Engineer: How does an antibody grip a helix and loop where exposed hydrophobic side chains sit beside charged ones? The target is a PAS domain-containing protein from Dietzia timorensis.

Target: MPMVVFNHQGVIIDVNDAFADVLGRLRGDLLGIPGRDLGFVNVESKLDDALLWLFAGVTESLSVCCQLTSGEGLPVWTEMHMSVSIGRDHSEVLAIVQDRTDEMWDSGSSRDFGS

Starting Fv: VH: EVQLQESGPSLVKPSQTLSLTCSVTGDSITSWNWSWIRKFPGNKLEYMGYIEPSGSTSYHPSLKSRISITRDTSKNQYYLQLNSVTTEDTATYYCASQRDGVWGAGTTVTVSS VL: DIVLTQSPATLSVTPGDSVSLSCRASQSIGNLLHWYQQKSHESPRLLIKYATTLESGIPSRFSGSGSGTDFTLSINSVETEDFGMYFCQQMYRLRFTFGGGTKLEIK

A model of the two together, with the target as the first chain:
């Protein structure tokens, strides 16, 4: 199950091998970068906005669909199920990530690109 | 740029079901939460509920027994059903992007015999 | 539910005046407050998000301030296009509620 953890600054503080494999990136290259840097071509605002909502207390959990960037520079369509985890000192966000790239192509879904 | 457009009847009789459609362009209705909001005569706004990417819904407690929000992802549309309407449900109904704060043009529904 | 009380209910001004609109929350909501403008026959337009952040494309004569329970929308030098309704909205725990609105009208 692909998983990633963000701190209150939106920085990746943990990933598992399954998440690294989804992106085709090394775990060590993902740790310590802002979550917005995972975004594909100007879609970073959804992940940043989701983290903002969770850390600001708008909601305790949130599901979003985001395009992320693979190690090869290609889009990876993900559904992210995000929730706030309260530790001793700081809130963190755990995201469970589903790769939806094959389902996007198989469903024949049309993307609606705004004017 | 996200655009939303409501459609449906402008007149509904008491005790019937109000059914509205929101057509969305410029973003996927499965990417974030999508809302229904209404404005009563006298300019009072009420947040009715929303649908999540998973298809799960959340409703205002006062409406929970009568409201249903559904969607058709292949059409990028989501729907409002409000059962057992009364004249107190007369309002302008809006769909809205919960993330972007962008609203549709609104559709006025009158509940009258 | 969190109640938002807007005051005044109506504000009559001459173009060029500077005005402030109040929104008071029944409990602390941090900065989780948006301001909307609704002109006649138009949909609401987002002006200010998170109490103080000006939305892209909104004129700089609009500003927001406050946190916790007391919030203010300010318009420096009102223009004729600014007349209409102004609503505050809170976002705490996705149980969004709206204030009763302030009508800004020409004197």
């Amino acid at each position: 199950m692909p998983m990633v953890v963000f701190n209150h600054q939106g920085v990746i503080i943990d990933v598992n091998d399954a998440f690294a494999d989804v992106l085709g990136r090394l775990r060590g290259d993902l740790l310590g970068i802002p979550g917005r840097d995972l975004g594909f071509v100007n879609v970073e605002s959804k992940l940043d906005d989701a983290l903002l909502w969770l850390f600001a207390g708008v909601t305790e959990s949130l599901s979003v669909c985001c395009q992320l960037t693979s190690g090869e520079g290609l889009p990876v369509w993900t559904e992210m199920h995000m929730s706030v985890s309260i530790g001793r000192d700081h809130s963190e966000v755990l995201a469970i990530v589903q790769d939806r790239t094959d389902e996007m192509w198989d469903s024949g879904s049309s993307r609606d690109f705004g004017s | 740029e996200v655009q939303l457009q409501e459609s449906g009847p402008s007149l509904v009789k008491p005790s019937q079901t109000l059914s509205l459609t929101c057509s969305v362009t410029g973003d996927s209705i499965t990417s974030w939460n999508w809302s229904w909001i209404r404005k009563f005569p006298g300019n009072k706004l009420e947040y009715m509920g929303y649908i999540e990417p998973s298809g799960s819904t959340s409703y205002h407690p006062s409406l929970k027994s009568r409201i249903s929000i559904t969607r058709d992802t292949s059409k990028n549309q989501y729907y409002l059903q409000l059962n057992s309407v009364t004249t107190e449900d007369t309002a302008t109904y809006y769909c809205a992007s919960q993330r972007d704060g962008v609203w549709g043009a609104g559709t006025t529904v009158t509940v009258s015999s | 539910d969190i109640v938002l009380t807007q005051s005044p209910a109506t504000l009559s001004v001459t173009p060029g005046d500077s005005v402030s609109l109040s929104c008071r929350a029944s409990q602390s909501i941090g900065n989780l407050l948006h301001w909307y403008q609704q002109k006649s026959h138009e949909s609401p337009r987002l002006l200010i998000k998170y109490a103080t952040t000006l939305e892209s494309g909104i004129p700089s004569r609009f500003s927001g301030s406050g946190s916790g329970t007391d919030f203010t929308l300010s318009i420096n030098s009102v223009e004729t296009e600014d007349f209409g309704m102004y609503f505050c909205q809170q976002m705490y725990r996705l149980r969004f509620t709206f204030g009763g609105g302030t009508k800004l009208e020409i004197k």

Analyst: It has to cover greasy surface while leaving polar groups with partners or water. Every effect here is judged from a computer model of the complex, so neither structures nor outcomes are measured. Numbering runs sequentially along each chain, with HC for heavy and LC for light.

Engineer: The first trial pairs HC G26N with LC L94W. What happens?

Analyst: The pair is predicted to be strongly deleterious. HC G26 has no stable contact, while LC L94 lies against target W53, V58 and T59. Tryptophan may crowd that spot, but the model cannot place this variant reliably, so the cause is uncertain.

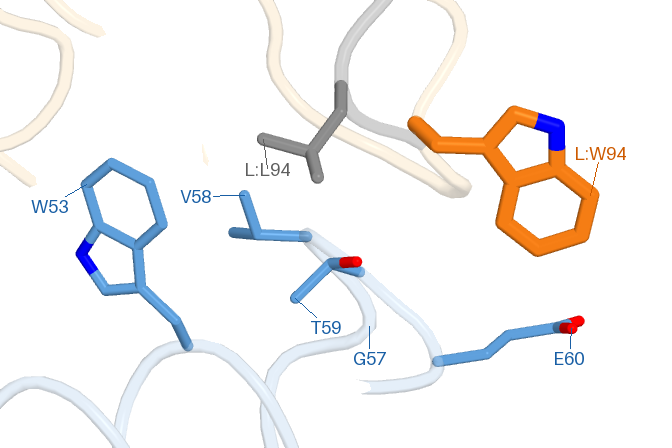
LC L94W near target W53, V58 and T59, with the old side chain gray, the new one orange and target residues blue. Dashes in these pictures mark polar contacts in a single prediction; the description keeps to bonds found in a majority of the models.

Engineer: What about HC G101L, LC G30R and LC N31I?

Analyst: Together they are predicted to be strongly beneficial, and become the current lead. Where glycine made no contact, LC R30 hydrogen-bonds to the target F55 backbone; the other two positions stay off the target. The binder shifts, gaining a backbone bond from LC R93 to target G57 and losing HC contacts with target S63 and C65. No single edit can take the credit.

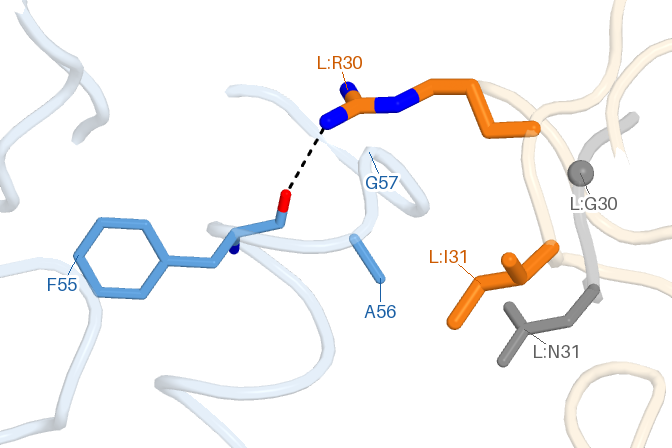
LC G30R and N31I beside target F55, A56 and G57.

Engineer: And HC Q98L with LC I31Y and Y92I?

Analyst: That set is predicted to be strongly deleterious. HC 98 still meets target W53, LC 92 still grazes target G57 and V58, and LC Y31 newly reaches target A56. LC L32 loses target G57, but these contacts hardly explain so large a drop.

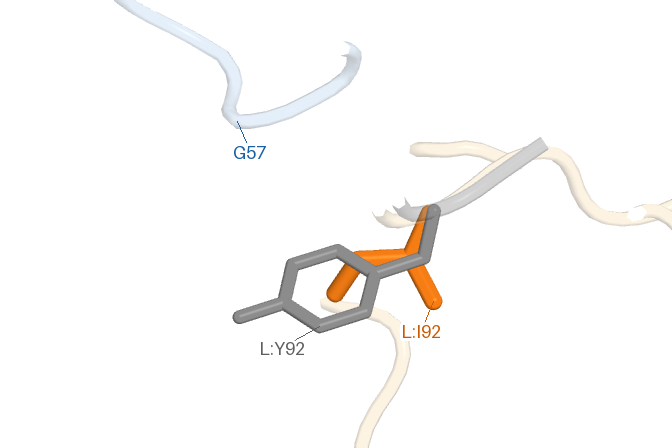
LC Y92I beside target G57.

Engineer: How do LC R30N and Y92F fare?

Analyst: They are predicted to be deleterious. The backbone hydrogen bond from LC 30 moves from target F55 to A56, while LC 92 keeps its faint contacts. Arginine's reach or tyrosine's hydroxyl could matter.

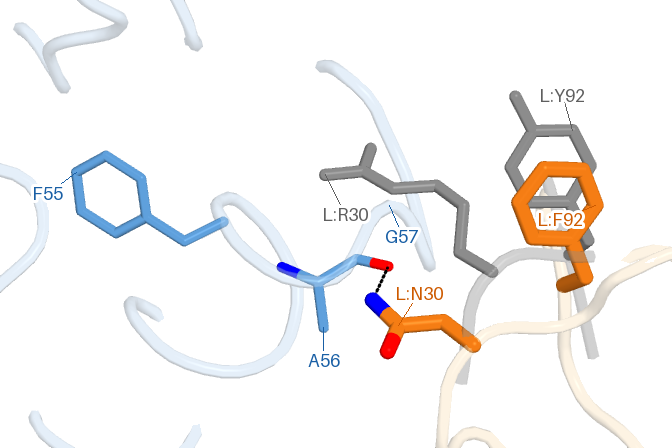
LC R30N and Y92F near target F55, A56 and G57.

Engineer: What does LC L94F do alone?

Analyst: Its effect is predicted to be strongly deleterious. Phenylalanine keeps leucine's contacts with target W53, V58 and T59, though HC S31 leaves target K46. I infer that a rigid ring fits this surface less well than a branched chain.

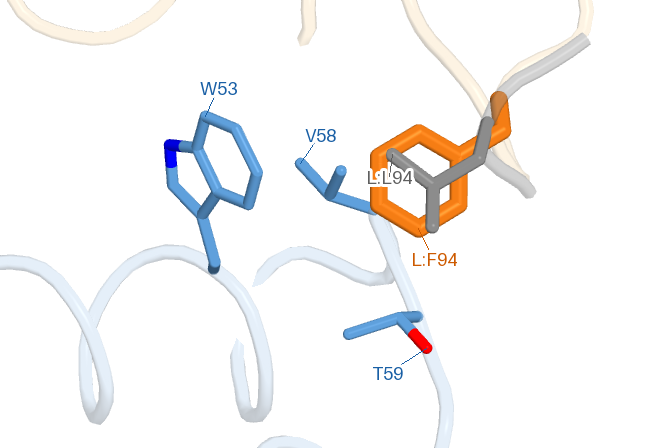
LC L94F against target W53, V58 and T59.

Engineer: Next, HC P53F with LC R93N?

Analyst: This trial is predicted to be strongly deleterious. HC F53 gains contact with target S63 as the binder shifts. LC N93 keeps the backbone bond to target V58 but loses arginine's bonds to G57 and salt bridge with E60, which plausibly contributes.

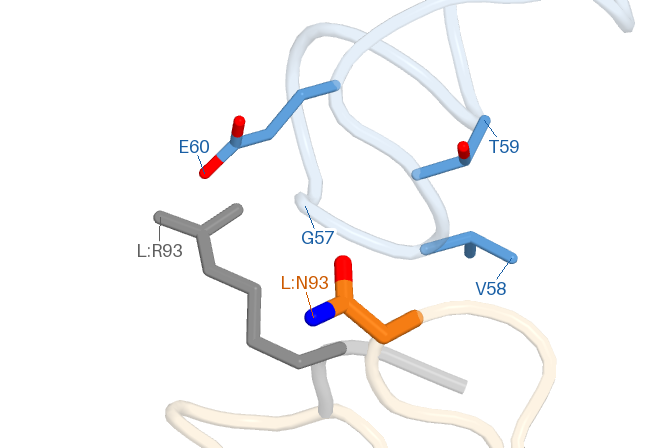
LC R93N beside target G57, V58, T59 and E60.

Engineer: And HC D27L?

Analyst: It is predicted to be deleterious. Neither residue holds a contact in this comparison, so the reason is unclear. The aspartate does pair with target K46 in the starting design, hinting that its charge helps.

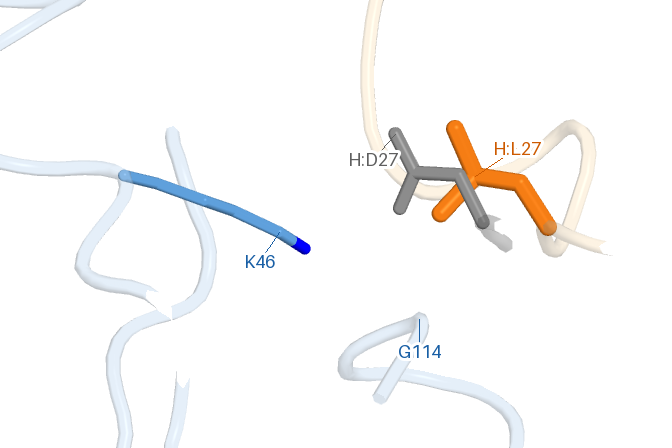
HC D27L near target K46 and G114.

Engineer: What comes of HC R99N?

Analyst: The edit is predicted to be deleterious. Arginine forms salt bridges with target E44 and D49, despite the positive K46 nearby. Asparagine only touches and hydrogen-bonds to D49, probably a poor substitute for bridging both acids.

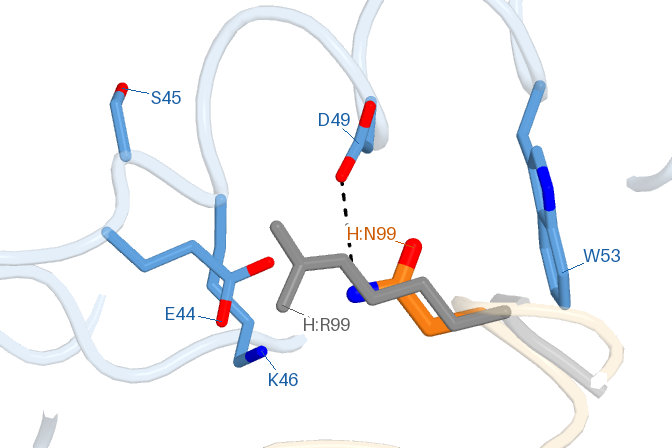
HC R99N among target E44, K46 and D49.

Engineer: How about LC L32V?

Analyst: Valine is predicted to be beneficial, and joins the current lead. It keeps leucine's contacts with target A56 and V58 but gives up G57, while LC Y50 gains A56. The shorter side chain may let its neighbors settle closer.

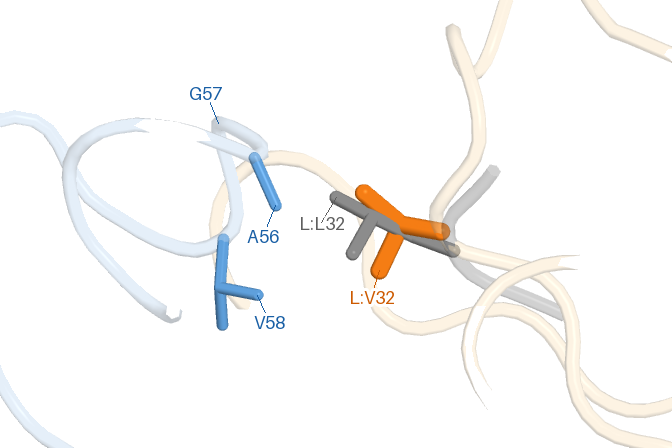
LC L32V against target A56, G57 and V58.

Engineer: Then HC S28R and S54A with LC I31V?

Analyst: The combination is predicted to be neutral and is not kept. HC R28 gains a salt bridge with target D112, HC 54 stays out of contact, and LC 31 loses a contact it now has with target A56. Gain and loss may cancel, or both may be minor.

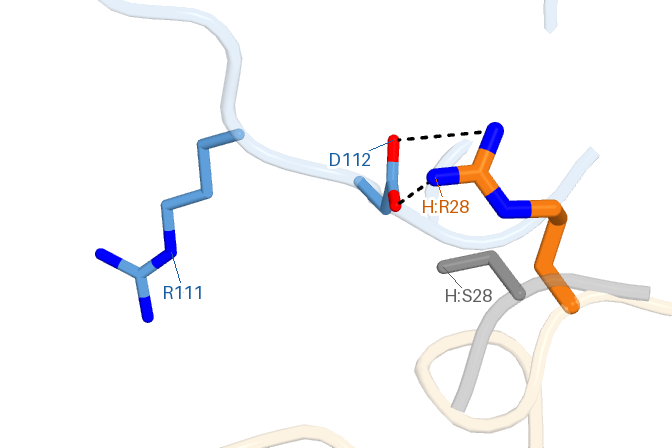
HC S28R near target R111 and D112.

Engineer: And HC S54A with LC Y92T?

Analyst: Those two are predicted to be deleterious. HC 54 again touches nothing. Tyrosine at LC 92 rests on target G57, whereas threonine only brushes the loop, and LC R93 loses its salt bridge with target E60. The ring may support its neighbor, though that edit is not isolated.

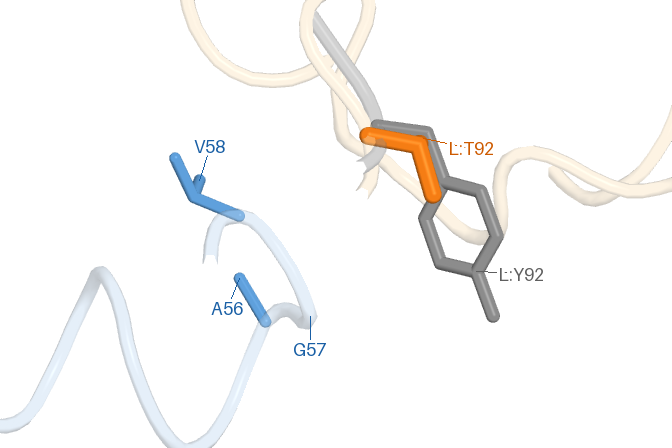
LC Y92T beside target A56, G57 and V58.

Engineer: What about HC T30F with LC L94E?

Analyst: The outcome is predicted to be strongly deleterious. The binder shifts, and HC 30 goes from grazing target R111 to lying on C65 and M104. LC E94 loses leucine's packing and backbone bond, scarcely reaching target V58. A carboxylate probably suits this hydrophobic patch poorly.

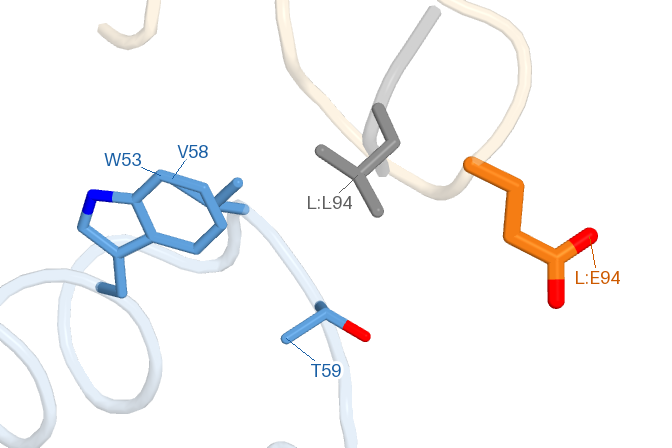
LC L94E near target W53, V58 and T59.

Engineer: Does HC G55T change anything?

Analyst: It is predicted to be neutral, so glycine stays. Neither residue engages the target, and HC W32 loses contact with target V64 at no evident cost.

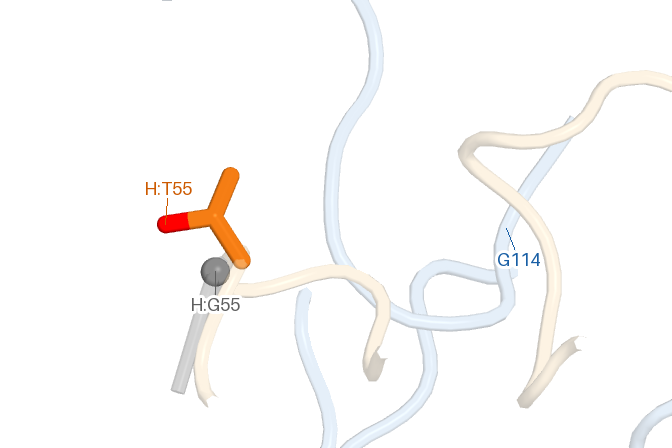
HC G55T near target G114.

Engineer: Now HC N33F with Q98L?

Analyst: Both enter the current lead, because the pair is predicted to be beneficial. HC N33 only skims target W53, whereas F33 packs against it, and HC L98 keeps glutamine's contact there. Replacing two amides with hydrocarbon plausibly buries the indole better. Q98L also appeared in a losing set, so its own contribution is unknown.

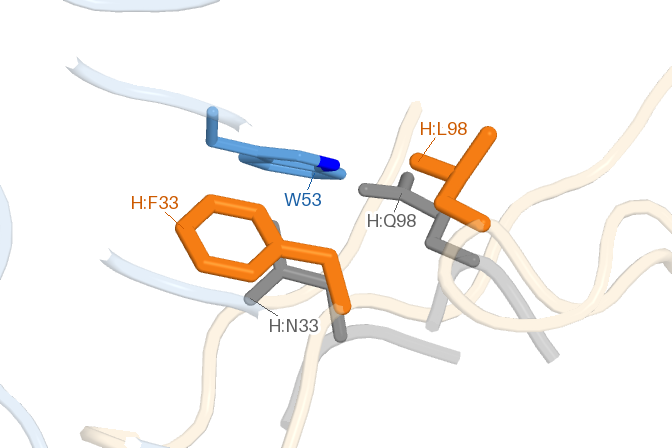
HC N33F and Q98L around target W53.

Engineer: And HC R99F with LC V32A?

Analyst: These are predicted to be strongly deleterious. HC F99 turns to target W53 and V58, abandoning both salt bridges, and HC W32 loses target D49 and A50. LC A32 trades valine's packing for a backbone bond to target A56. Either edit could be responsible.

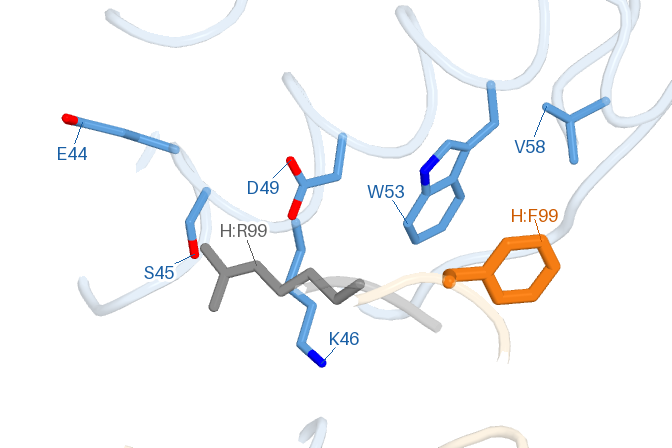
HC R99F near target E44, D49, W53 and V58.

Engineer: What follows from HC S28Q with W32D?

Analyst: The change is predicted to be deleterious. HC 28 has no contact either way. HC W32 spans target K46, D49, A50, W53, L62 and V64, while aspartate holds none of them, and HC R99 loses target E44. Losing that broad ring is the likelier cause.

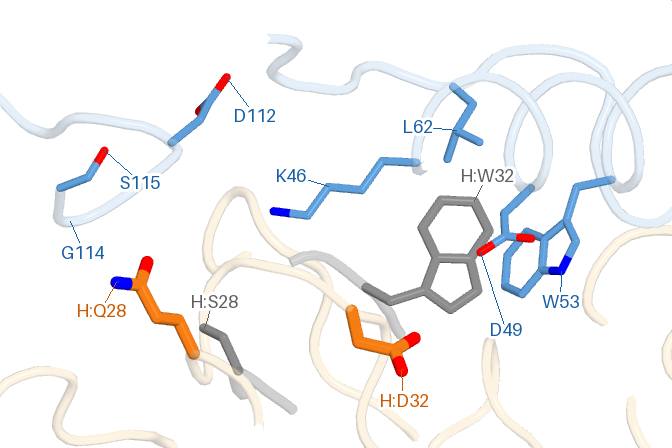
HC W32D and S28Q near target K46, D49, W53 and L62.

Engineer: And HC S31A?

Analyst: Alanine is predicted to be neutral and is not adopted. It replaces serine's hydrogen bond to target K46 with simple packing, suggesting that the hydroxyl is dispensable.

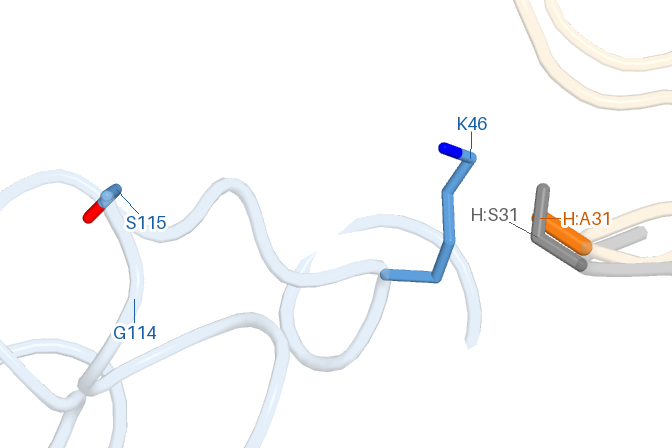
HC S31A beside target K46.

Engineer: Which design is best overall?

Analyst: The one carrying HC N33F, Q98L and G101L with LC G30R, N31I and L32V. Its interface is confidently modelled, and the edits together are predicted to be strongly beneficial relative to the start.

Final Fv: VH: EVQLQESGPSLVKPSQTLSLTCSVTGDSITSWFWSWIRKFPGNKLEYMGYIEPSGSTSYHPSLKSRISITRDTSKNQYYLQLNSVTTEDTATYYCASLRDLVWGAGTTVTVSS VL: DIVLTQSPATLSVTPGDSVSLSCRASQSIRIVLHWYQQKSHESPRLLIKYATTLESGIPSRFSGSGSGTDFTLSINSVETEDFGMYFCQQMYRLRFTFGGGTKLEIK

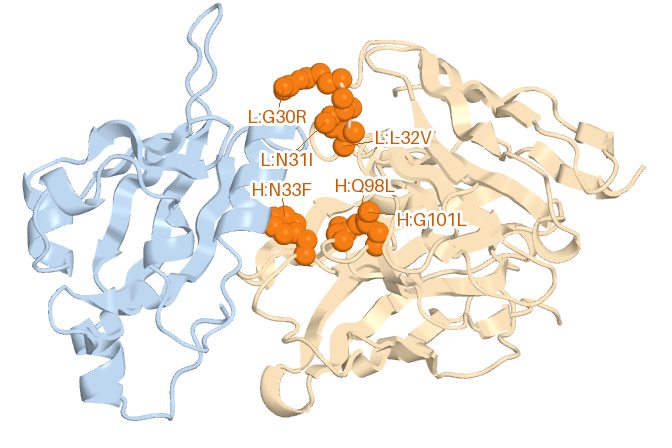
The final complex, with the target pale blue, the binder pale orange and side chains changed from the start as orange spheres.

Engineer: So what does this target want from a binder?

Analyst: The predictions favor a hydrophobic cradle around target W53 and V58, built from HC W32, F33 and L98 with LC Y50, M91 and L94. Fit counts: LC 94 prefers leucine to phenylalanine, and LC 32 valine to leucine. Around that core, they favor HC R99 between target E44 and D49, and HC D27 near target K46. The best design also meets the target's F55 to E60 stretch with LC R30, Y92 and R93, largely through backbone hydrogen bonds. The predictions argue against rings or an acid at LC 94, against removing those arginines or HC W32, and against assuming that extra peripheral contacts will help.